# Shaping a nanobody against a bacterial acetyltransferase

The target is a GCN5 family acetyltransferase from Vibrionaceae, and the sequence here may be just one domain of it. The site is a patch where strands, helices and loops meet, including a stretch near the N-terminus.

Target sequence: MEISIINLNESHARSISKLISPLVEKYIFPTIDISMRHILLDSMSTENIEKYLASDYQYIGAFNEKSEIVGVAAIRGGTHLYHLFVRDDYQGNGLSRQLWQQIKYEVIDEKHPGRFTVNSSVNAESVYLKLGFQRMDGIRNRNGMVDIPMVLEPA

Starting binder, a 125-residue nanobody (VHH): QVQLQESGGGLVQPGGSLRLSCAASGLTSSLSAMGWFRQAPGKEREFVAMIGVRNGRTDYADSVKGRFTISRDNGKNTVYLQMDSLKPEDTAVYYCAASNIVRTSYVYEEDYASWGQGTQVTVSS

Predicted starting complex, target first:
């Protein structure tokens, strides 16, 4: 049905954490060491998301007609795509692309370099490739925290 | 959640200038855009100008392009509408508005969740 996308603030931190945490467990946990799972989840706690929202992170959220958050995008410092998550029942309909395009549009001003980065999970790389990101140096493993640093260069 | 306070309205002769100000307070960290609308007696409220809070993009109604300039205070949630070459047709109550909705265009009333009380601008000889 109808989806509304809004800029988020600290009052949304719990809703963001509740959306993201089960998606991380489902899609990211299988690709990292068990010892890293709690570290990753802690970074997505309500408390830490409140801290991000009070700093140079920007979050936008997609809401359904029931006012439930069903998707989120976050960018740090205007250049680093930090979070991009869509609830399972809303996947496959272009919402991730819509969230990315809208947060990108929101942060690009005349001073913006046009270059973006993301640290993709192994399972998410195909999503970022379709958004135009390219691998930087391949798969990175830092003591069991596995990701794929990627870059989107200016057109 | 966001409170808007306008100032700077008044009476001016045709060809004159006014500068409107709008200060935003409250939960301003999530604002996407701020803008100005106006309503003349007996008419629908219409879009005048907008500025994107983070990206600085501006847009203007065709009727005011080249005469009005919207700008934003550095690091603050105050926007200004510089109105030059004023015409009797510009007479209206001017409203400041703020949006937290993420869009590529902010020219419709429904794009804005917060509104000021309005300030009267009268252009008369």
């Amino acid at each position: 049905m109808e989806i509304s996308i809004i800029n988020l603030n600290e009052s949304h931190a719990r809703s963001i954490s509740k959306l993201i945490s089960p998606l991380v467990e489902k899609y990211i946990f299988p690709t990292i060491d068990i010892s890293m799972r709690h570290i990753l989840l802690d970074s997505m706690s309500t408390e830490n998301i409140e801290k991000y929202l009070a700093s140079d992170y920007q979050y936008i959220g997609a809401f359904n007609e029931k006012s439930e958050i069903v998707g989120v995008a976050a960018i740090r410092g205007g250049t680093h795509l930090y979070h991009l998550f869509v609830r399972d029942d809303y996947q496959g309909n272009g919402l991730s692309r819509q969230l990315w395009q809208q947060i990108k549009y929101e942060v690009i001003d005349e001073k913006h370099p046009g270059r973006f980065t993301v640290n993709s999970s192994v399972n998410a790389e195909s999503v970022y490739l379709k958004l135009g990101f390219q691998r930087m140096d391949g798969i990175r493993n830092r003591n069991g925290m596995v990701d794929i640093p990627m870059v989107l260069e200016p057109a | 959640q966001v409170q808007l306070q306008e100032s700077g309205g008044g009476l001016v002769q045709p060809g004159g200038s006014l500068r409107l100000s709008c200060a935003a307070s409250g939960l301003t960290s999530s604002l996407s855009a701020m803008g100005w609308f106006r309503q003349a007696p007996g008419k629908e409220r219409e879009f005048v100008a907008m500025i994107g809070v983070r990206n600085g993009r501006t847009d203007y109604a065709d009727s005011v392009k080249g005469r009005f300039t919207i700008s934003r205070d550095n690091g603050k949630n105050t926007v200004y509408l510089q109105m030059d070459s004023l015409k009797p047709e510009d007479t209206a109550v001017y409203y400041c508005a703020a949006s937290n909705i993420v869009r590529t265009s902010y020219v419709y009333e429904e794009d804005y969740a917060s509104w000021g009380q309005g300030t009267q601008v009268t252009v008369s000889s």

All structures and binding outcomes here are computed rather than measured. Numbering runs sequentially along each chain, with no antibody scheme.

The starting nanobody reaches the target with all three binding loops, CDR1, CDR2 and CDR3. Each mutant is built from and compared with the current lead, the best design so far. Every substitution is in the binder.

## 1. Ser30 to Asn, Asn55 to Pro

In CDR1, Ser30 rests against target Asn7 and Asn9 and hydrogen-bonds to the latter. In CDR2, Asn55 hydrogen-bonds to the backbone of target Tyr105. What happens when both change?

Prediction: The pair is computed to be strongly unfavorable, and no reliable binding pose emerges. Proline lacks asparagine's amide and restricts the loop, which may contribute, but either substitution could be responsible.

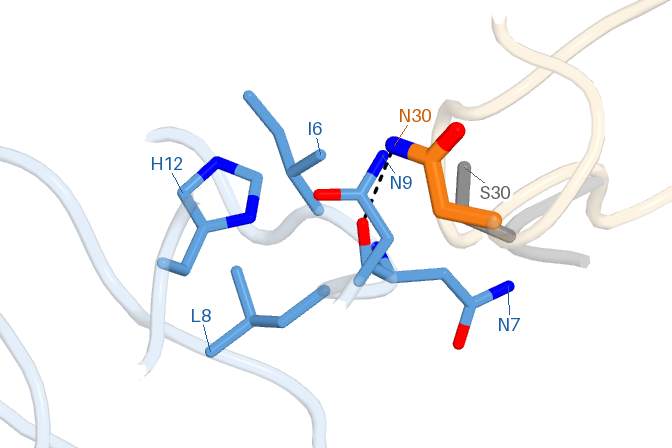
Ser30 to Asn near target Asn7 and Asn9, with the old side chain gray, the new one orange and target residues blue. The close-ups each come from a single predicted structure, whose polar contacts are dashed; the text goes by what most predictions agree on, which may be fewer bonds.

## 2. Arg54 to Tyr, Arg57 to Leu

Binder Arg54 lies against target Gln58, while Arg57 both touches and hydrogen-bonds to target Tyr105. How does CDR2 fare with uncharged side chains here?

Prediction: The predicted effect is sharply negative, and the nanobody cannot be placed with confidence. Losing arginine's reach, charge or hydrogen bonding at either position could explain it.

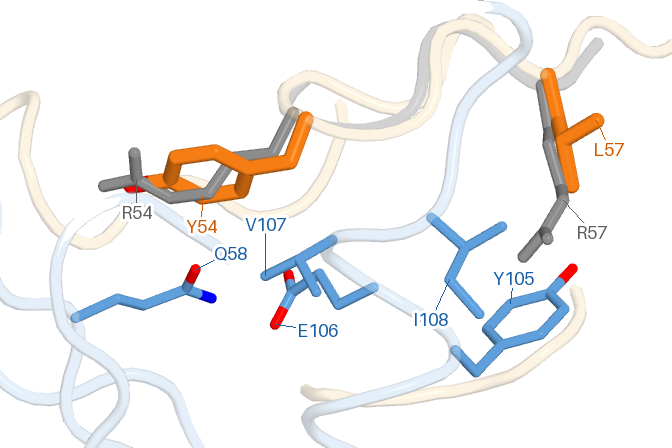
Arg54 to Tyr and Arg57 to Leu beside target Gln58, Tyr105 and Glu106.

## 3. Asn55 to Arg

Binder Asn55 reaches the backbone of target Tyr105 with a short amide. What does a long, charged side chain do in its place?

Prediction: This substitution alone is computed to be highly unfavorable, leaving no dependable pose. Arginine can also donate hydrogen bonds, so the position may need asparagine's particular size and geometry.

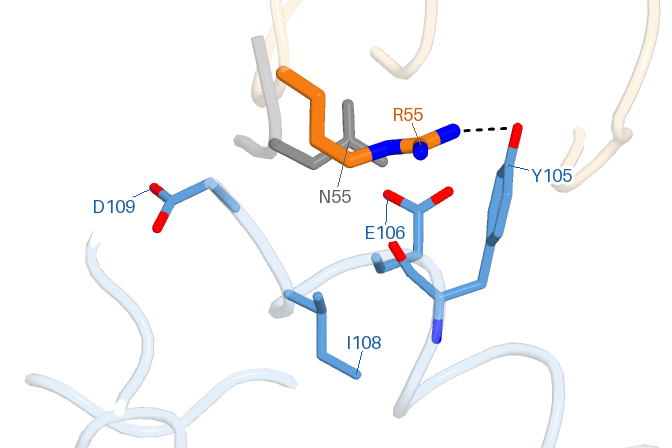
Asn55 to Arg near target Tyr105, Glu106, Ile108 and Asp109.

## 4. Arg103 to Lys

In CDR3, Arg103 only grazes target Gln102 and Tyr105. Does exchanging one positive side chain for another matter?

Prediction: The predicted effect is positive, and this mutant becomes the current lead. Lys103 merely brushes target Tyr105, so the contacts do not explain the gain.

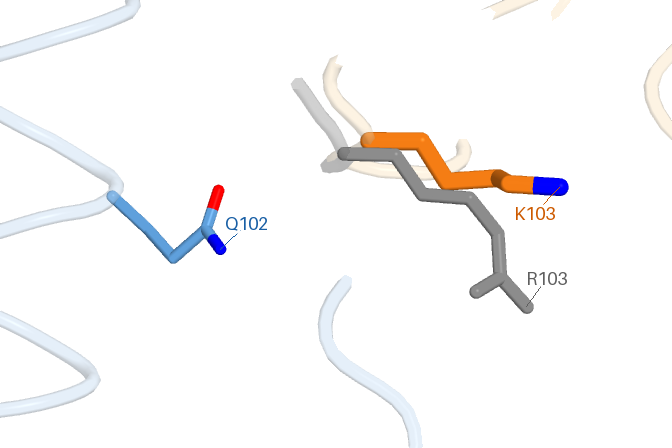
Arg103 to Lys beside target Gln102.

## 5. Ser29 to Arg, Ile101 to Tyr

Ser29 in CDR1 hydrogen-bonds to target Glu10, and Ile101 in CDR3 skims target Ile5 and Ile6. What comes of enlarging both?

Prediction: Together they are computed to be favorable, and both join the current lead. Arg29 hydrogen-bonds to the backbone of target Leu53 and Ser55 and lies against Ala54, while binder Tyr101 settles onto target Ile6. Arginine suits the exposed carbonyls typical of a helix end, and an aromatic ring suits a hydrophobic side chain, so either may help.

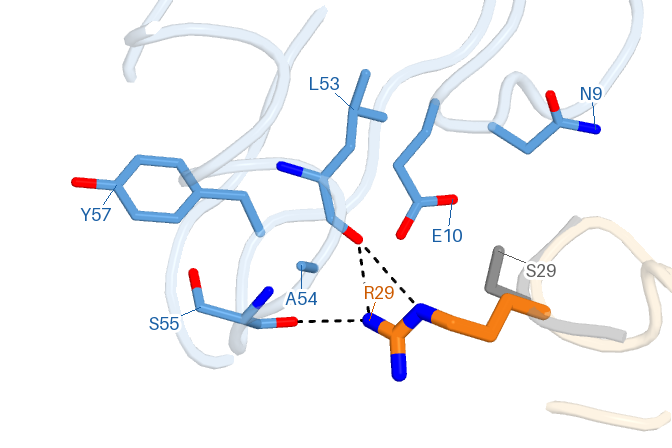
Ser29 to Arg among target Glu10, Leu53, Ala54 and Ser55.

## 6. Thr104 to Phe, Tyr108 to Glu

In CDR3, Thr104 sits against target Tyr105, whereas binder Tyr108 has no lasting target contact. What follows from adding a ring at one position and removing one at the other?

Prediction: The predicted effect is positive, making this the current lead. Phe104 spreads across target Gln101, Gln102 and Tyr105, while binder Glu108 makes no steady contact. Elsewhere, binder Arg54 now meets target Glu106, and binder Val102 gains a backbone hydrogen bond to target Gln102. Broader coverage of the helix is a plausible cause, though the two substitutions are not separated.

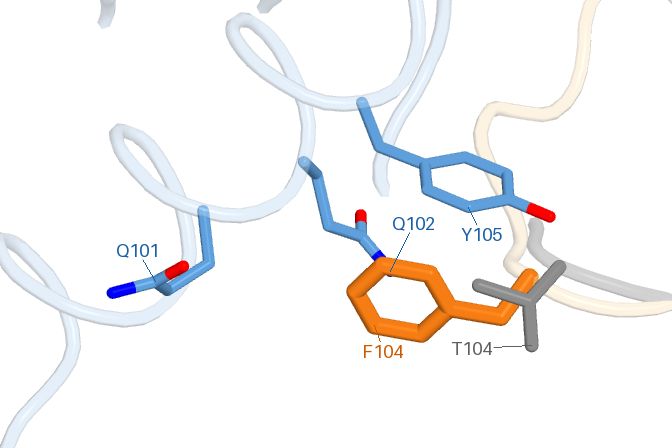
Thr104 to Phe beside target Gln101, Gln102 and Tyr105.

## 7. Glu109 to Pro

Binder Glu109, further along CDR3, has no consistent partner on the target. What does a rigid proline do here?

Prediction: The substitution is computed to be about neutral, and the current lead stays. Pro109 finds no partner either, which probably explains the tolerance.

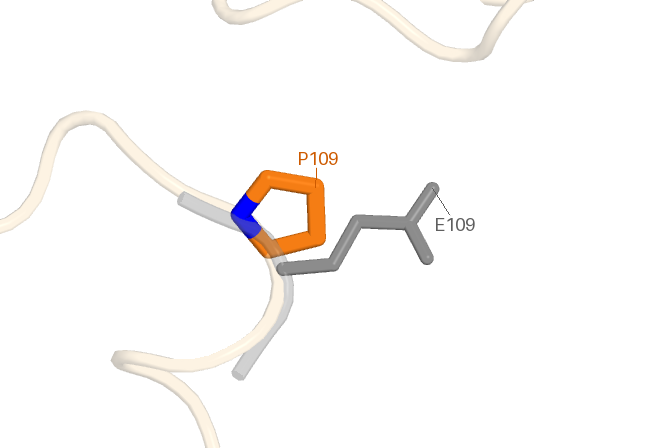
Glu109 to Pro, with no target residue close enough to draw.

## 8. Glu109 to Pro, Ala113 to Asn

Like binder Glu109, Ala113 in CDR3 makes no steady target contact. What if both change together?

Prediction: The predicted effect is roughly neutral, so neither is kept. Neither new residue engages the target.

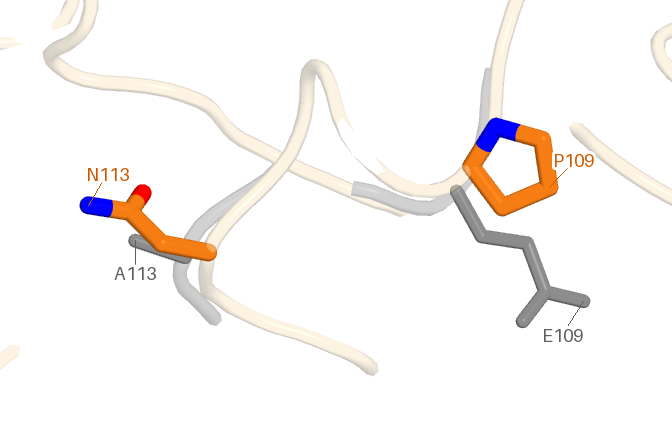
Glu109 to Pro and Ala113 to Asn, with no target residue near enough to show.

## 9. Ala113 to Asn

Binder Ala113 lies off the interface. How does its substitution fare without the accompanying proline?

Prediction: It too is computed to be essentially neutral, leaving the current lead in place. Asn113 forms no lasting contact, suggesting that this end of CDR3 contributes little directly.

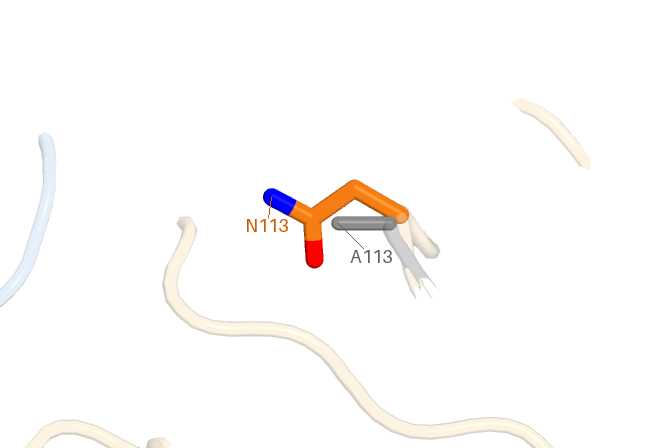
Ala113 to Asn, with no target residue within drawing range.

## 10. Arg57 to Gly, Tyr106 to Asn

Binder Arg57 leans on target Tyr105, and binder Tyr106 in CDR3 lightly touches target Glu106. What happens when both shrink?

Prediction: The predicted effect is strongly negative, with no trustworthy pose. Glycine removes the side chain that covers the target's tyrosine and may loosen CDR2. Losing the binder's own tyrosine could also disturb CDR3.

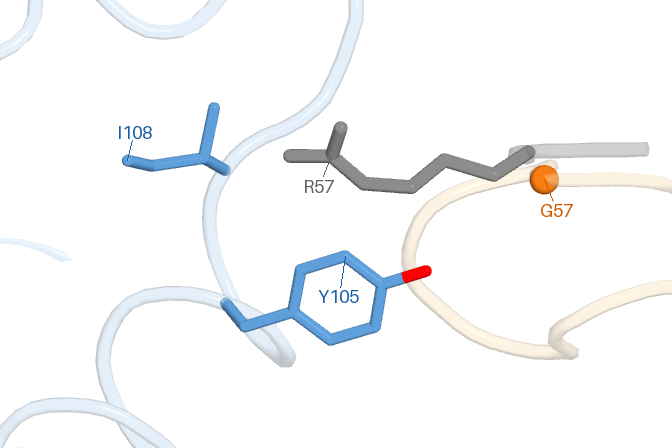
Arg57 to Gly near target Tyr105 and Ile108.

## 11. Val102 to Phe, Tyr106 to Glu

Binder Val102 nestles among target Ile5, Ile6, Asn7, Ile60 and Gln102, with backbone hydrogen bonds to Ile5 and Gln102. Binder Tyr106 grazes target Glu106. How do a ring and an acid fare in their places?

Prediction: This mutant is computed to be very unfavorable, and its placement is uncertain. Phenylalanine may be too bulky for valine's niche, and the new glutamate may repel target Glu106.

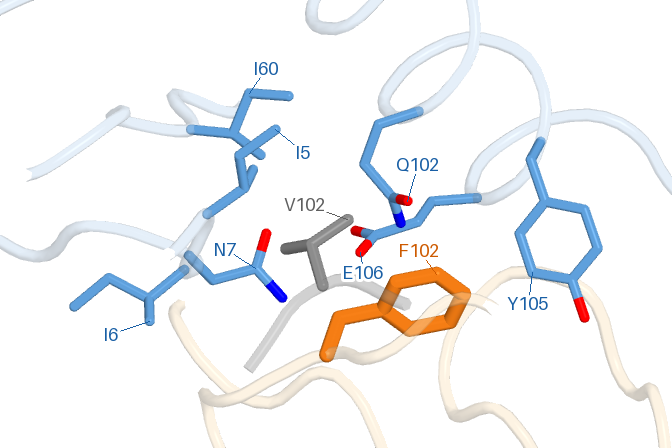
Val102 to Phe among target Ile5, Ile6, Asn7, Ile60 and Gln102.

## 12. Ser30 to Gly, Tyr101 to Gln

Binder Ser30 touches target Asn7 and hydrogen-bonds to Asn9, while binder Tyr101 covers target Ile6. What changes with glycine and glutamine?

Prediction: The predicted effect is negative. Gly30 only skims target Asn7, Leu8 and Asn9, and the new glutamine barely reaches target Ile5 and Ile6. Binder Arg54 also loses target Glu106, and binder Phe104 loses target Gln101. Removing a hydroxyl and a ring seems to loosen the wider interface.

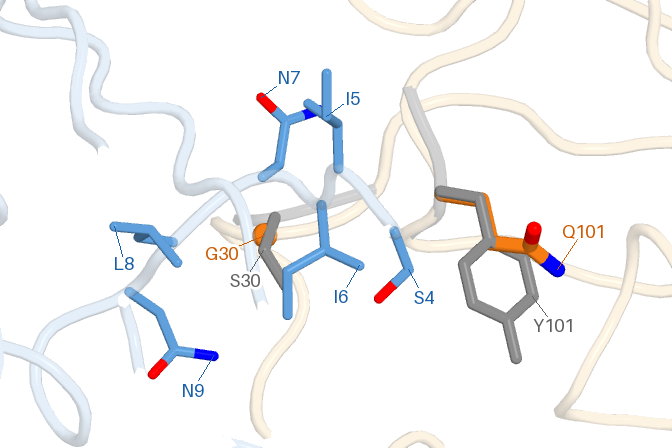
Ser30 to Gly and Tyr101 to Gln along target Ser4 through Asn9.

## 13. Val102 to Lys, Phe104 to Ser

Binder Val102 pairs with target Ile5 and contacts several neighbors, including Ile60. Binder Phe104 lies on target Gln101, Gln102 and Tyr105. What do polar replacements do?

Prediction: They are computed to be severely unfavorable, and no convincing pose remains. Placing a charge among isoleucines is probably costly, and serine offers little of the ring's surface.

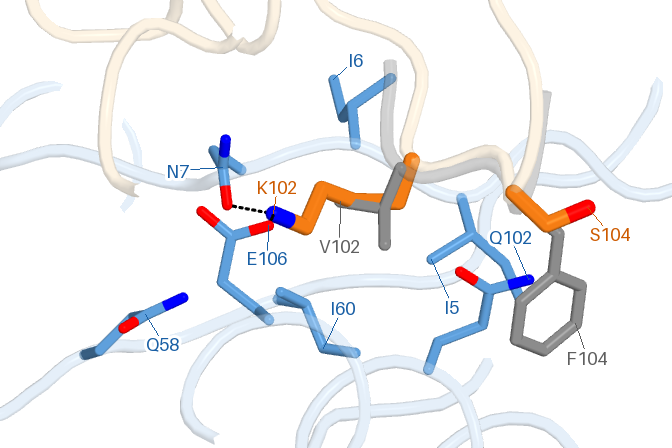
Val102 to Lys and Phe104 to Ser near target Ile5, Ile60, Gln102 and Glu106.

## 14. Arg29 to Tyr, Arg54 to Phe

In the current lead, Arg29 forms a salt bridge with target Glu10 alongside its contacts with Leu53, Ala54 and Ser55. Binder Arg54 rests on target Gln58 and Glu106. How do aromatic rings compare?

Prediction: The exchange is computed to be unfavorable. Tyr29 just brushes target Asn9, whereas Phe54 keeps both partners and binder Asn55 gains contact with target Glu106. This points toward position 29 as the main loss, although removing the charge at 54 may matter too.

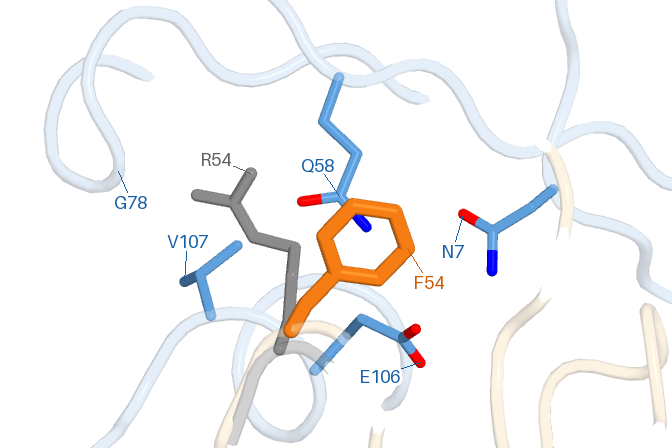
Arg54 to Phe near target Asn7, Gln58 and Glu106.

## 15. Ser32 to Ala, Lys103 to Leu

Ser32 in CDR1 hydrogen-bonds to target Asn7, and binder Lys103 grazes target Gln102 and Tyr105. What if both become nonpolar?

Prediction: Here the predicted effect is negative. Ala32 makes only faint contact with target Asn7 and Glu106, and Leu103 stays as peripheral as lysine. Binder Ser30 gains a backbone hydrogen bond to target Asn7, but this apparently cannot offset the lost hydroxyl, the lost charge or both.

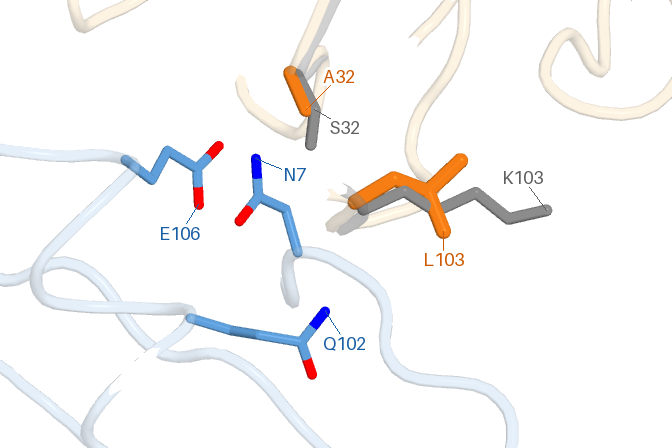
Ser32 to Ala and Lys103 to Leu with target Asn7, Gln102 and Glu106.

## 16. Leu31 to Arg, Lys103 to His

Leu31 in CDR1 scarcely meets target Asn7, and binder Lys103 has similarly light contact with target Gln102 and Tyr105. What does replacing them do?

Prediction: The pair is computed to be strongly unfavorable. The new residues keep the same faint contacts, yet binder Arg29 loses its salt bridge to target Glu10, and binder Arg54 parts from target Glu106. An indirect effect on loop shape is possible, since the local contacts explain little.

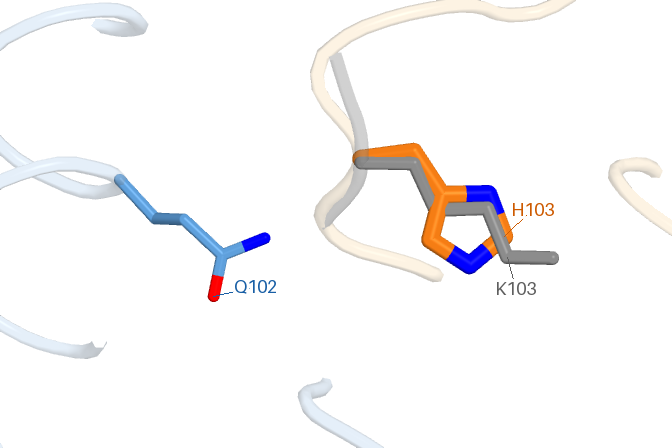
Lys103 to His beside target Gln102.

## 17. Tyr101 to Asp, Phe104 to Gln

Binder Tyr101 sits on target Ile6, and binder Phe104 spans target Gln101, Gln102 and Tyr105. How does CDR3 fare with an acid and an amide instead?

Prediction: The predicted effect is negative. Asp101 hardly touches target Ile5 and Ile6, Gln104 retains only target Tyr105, and binder Val102 loses its backbone hydrogen bond to target Gln102. Reduced nonpolar packing is the likely cause.

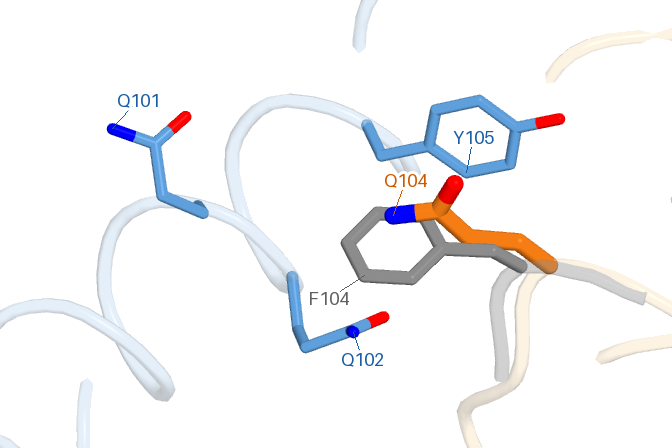
Phe104 to Gln beside target Gln101, Gln102 and Tyr105.

## 18. Arg29 to Ser, Phe104 to Thr

Binder Arg29 links target Glu10 with Leu53 through Ser55, while binder Phe104 covers target Gln101, Gln102 and Tyr105. What happens when both return to their starting identities?

Prediction: The reversal is computed to be unfavorable. Ser29 only grazes target Asn9 and Glu10, and Thr104 holds just target Tyr105. The backbone hydrogen bond from binder Val102 to target Gln102 disappears again. At least one of the larger side chains appears to contribute through its extra reach.

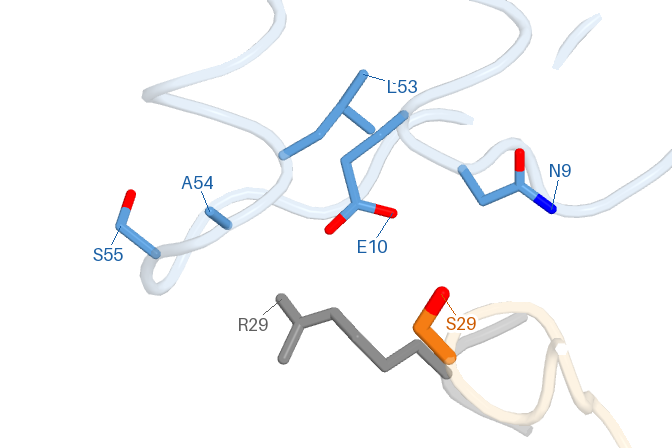
Arg29 to Ser near target Asn9, Glu10 and Leu53 through Ser55.

## The resulting design

The best design overall is mutant 6, carrying Ser29 to Arg, Ile101 to Tyr, Arg103 to Lys, Thr104 to Phe and Tyr108 to Glu. It is computed to be far more favorable than the start, with moderate confidence in its predicted interface.

Final sequence: QVQLQESGGGLVQPGGSLRLSCAASGLTRSLSAMGWFRQAPGKEREFVAMIGVRNGRTDYADSVKGRFTISRDNGKNTVYLQMDSLKPEDTAVYYCAASNYVKFSYVEEEDYASWGQGTQVTVSS

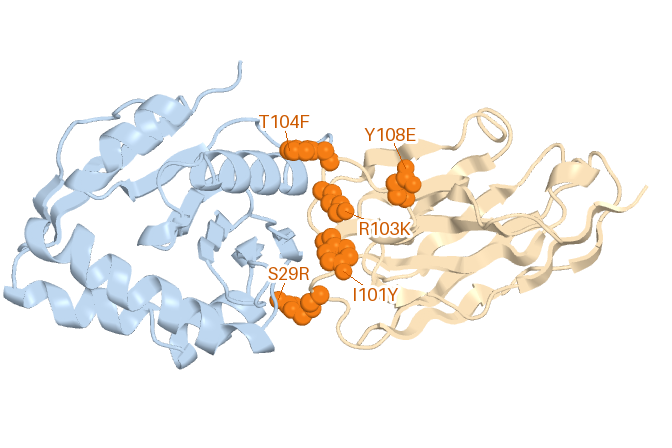
The whole final complex, with the target pale blue, the binder pale orange and side chains that differ from the start as orange spheres.

## What this target wants from a binder

The predictions favor a CDR3 that pairs with the target's N-terminal strand, backbone to backbone: binder Asn100 with target Asn7, and binder Val102 with target Ile5. A compact hydrophobic side chain suits binder position 102, with aromatic rings at 101 to cover target Ile6 and at 104 to cover the helix around target Tyr105.

Around this center, they favor polar side chains. In CDR1, a long, positive Arg29 reaches target Glu10 and the backbone of Leu53 and Ser55, while the small hydroxyls of binder Ser30 and Ser32 bond to target Asn9 and Asn7. In CDR2, Asn55 bonds to the backbone of target Tyr105, with binder Arg57 against that same residue and binder Arg54 against target Gln58 and Glu106. Lysine is preferred to arginine at binder position 103, for unclear reasons.

The predictions argue against arginine at binder position 55, bulk or charge at 102, and stripping away the interface's rings, hydroxyls or arginines. Most of these lessons come from paired substitutions, so individual roles remain inferences. Lightly touching positions such as binder 31 and 103 also call for caution, while the substitutions tried at 109 and 113 make little predicted difference.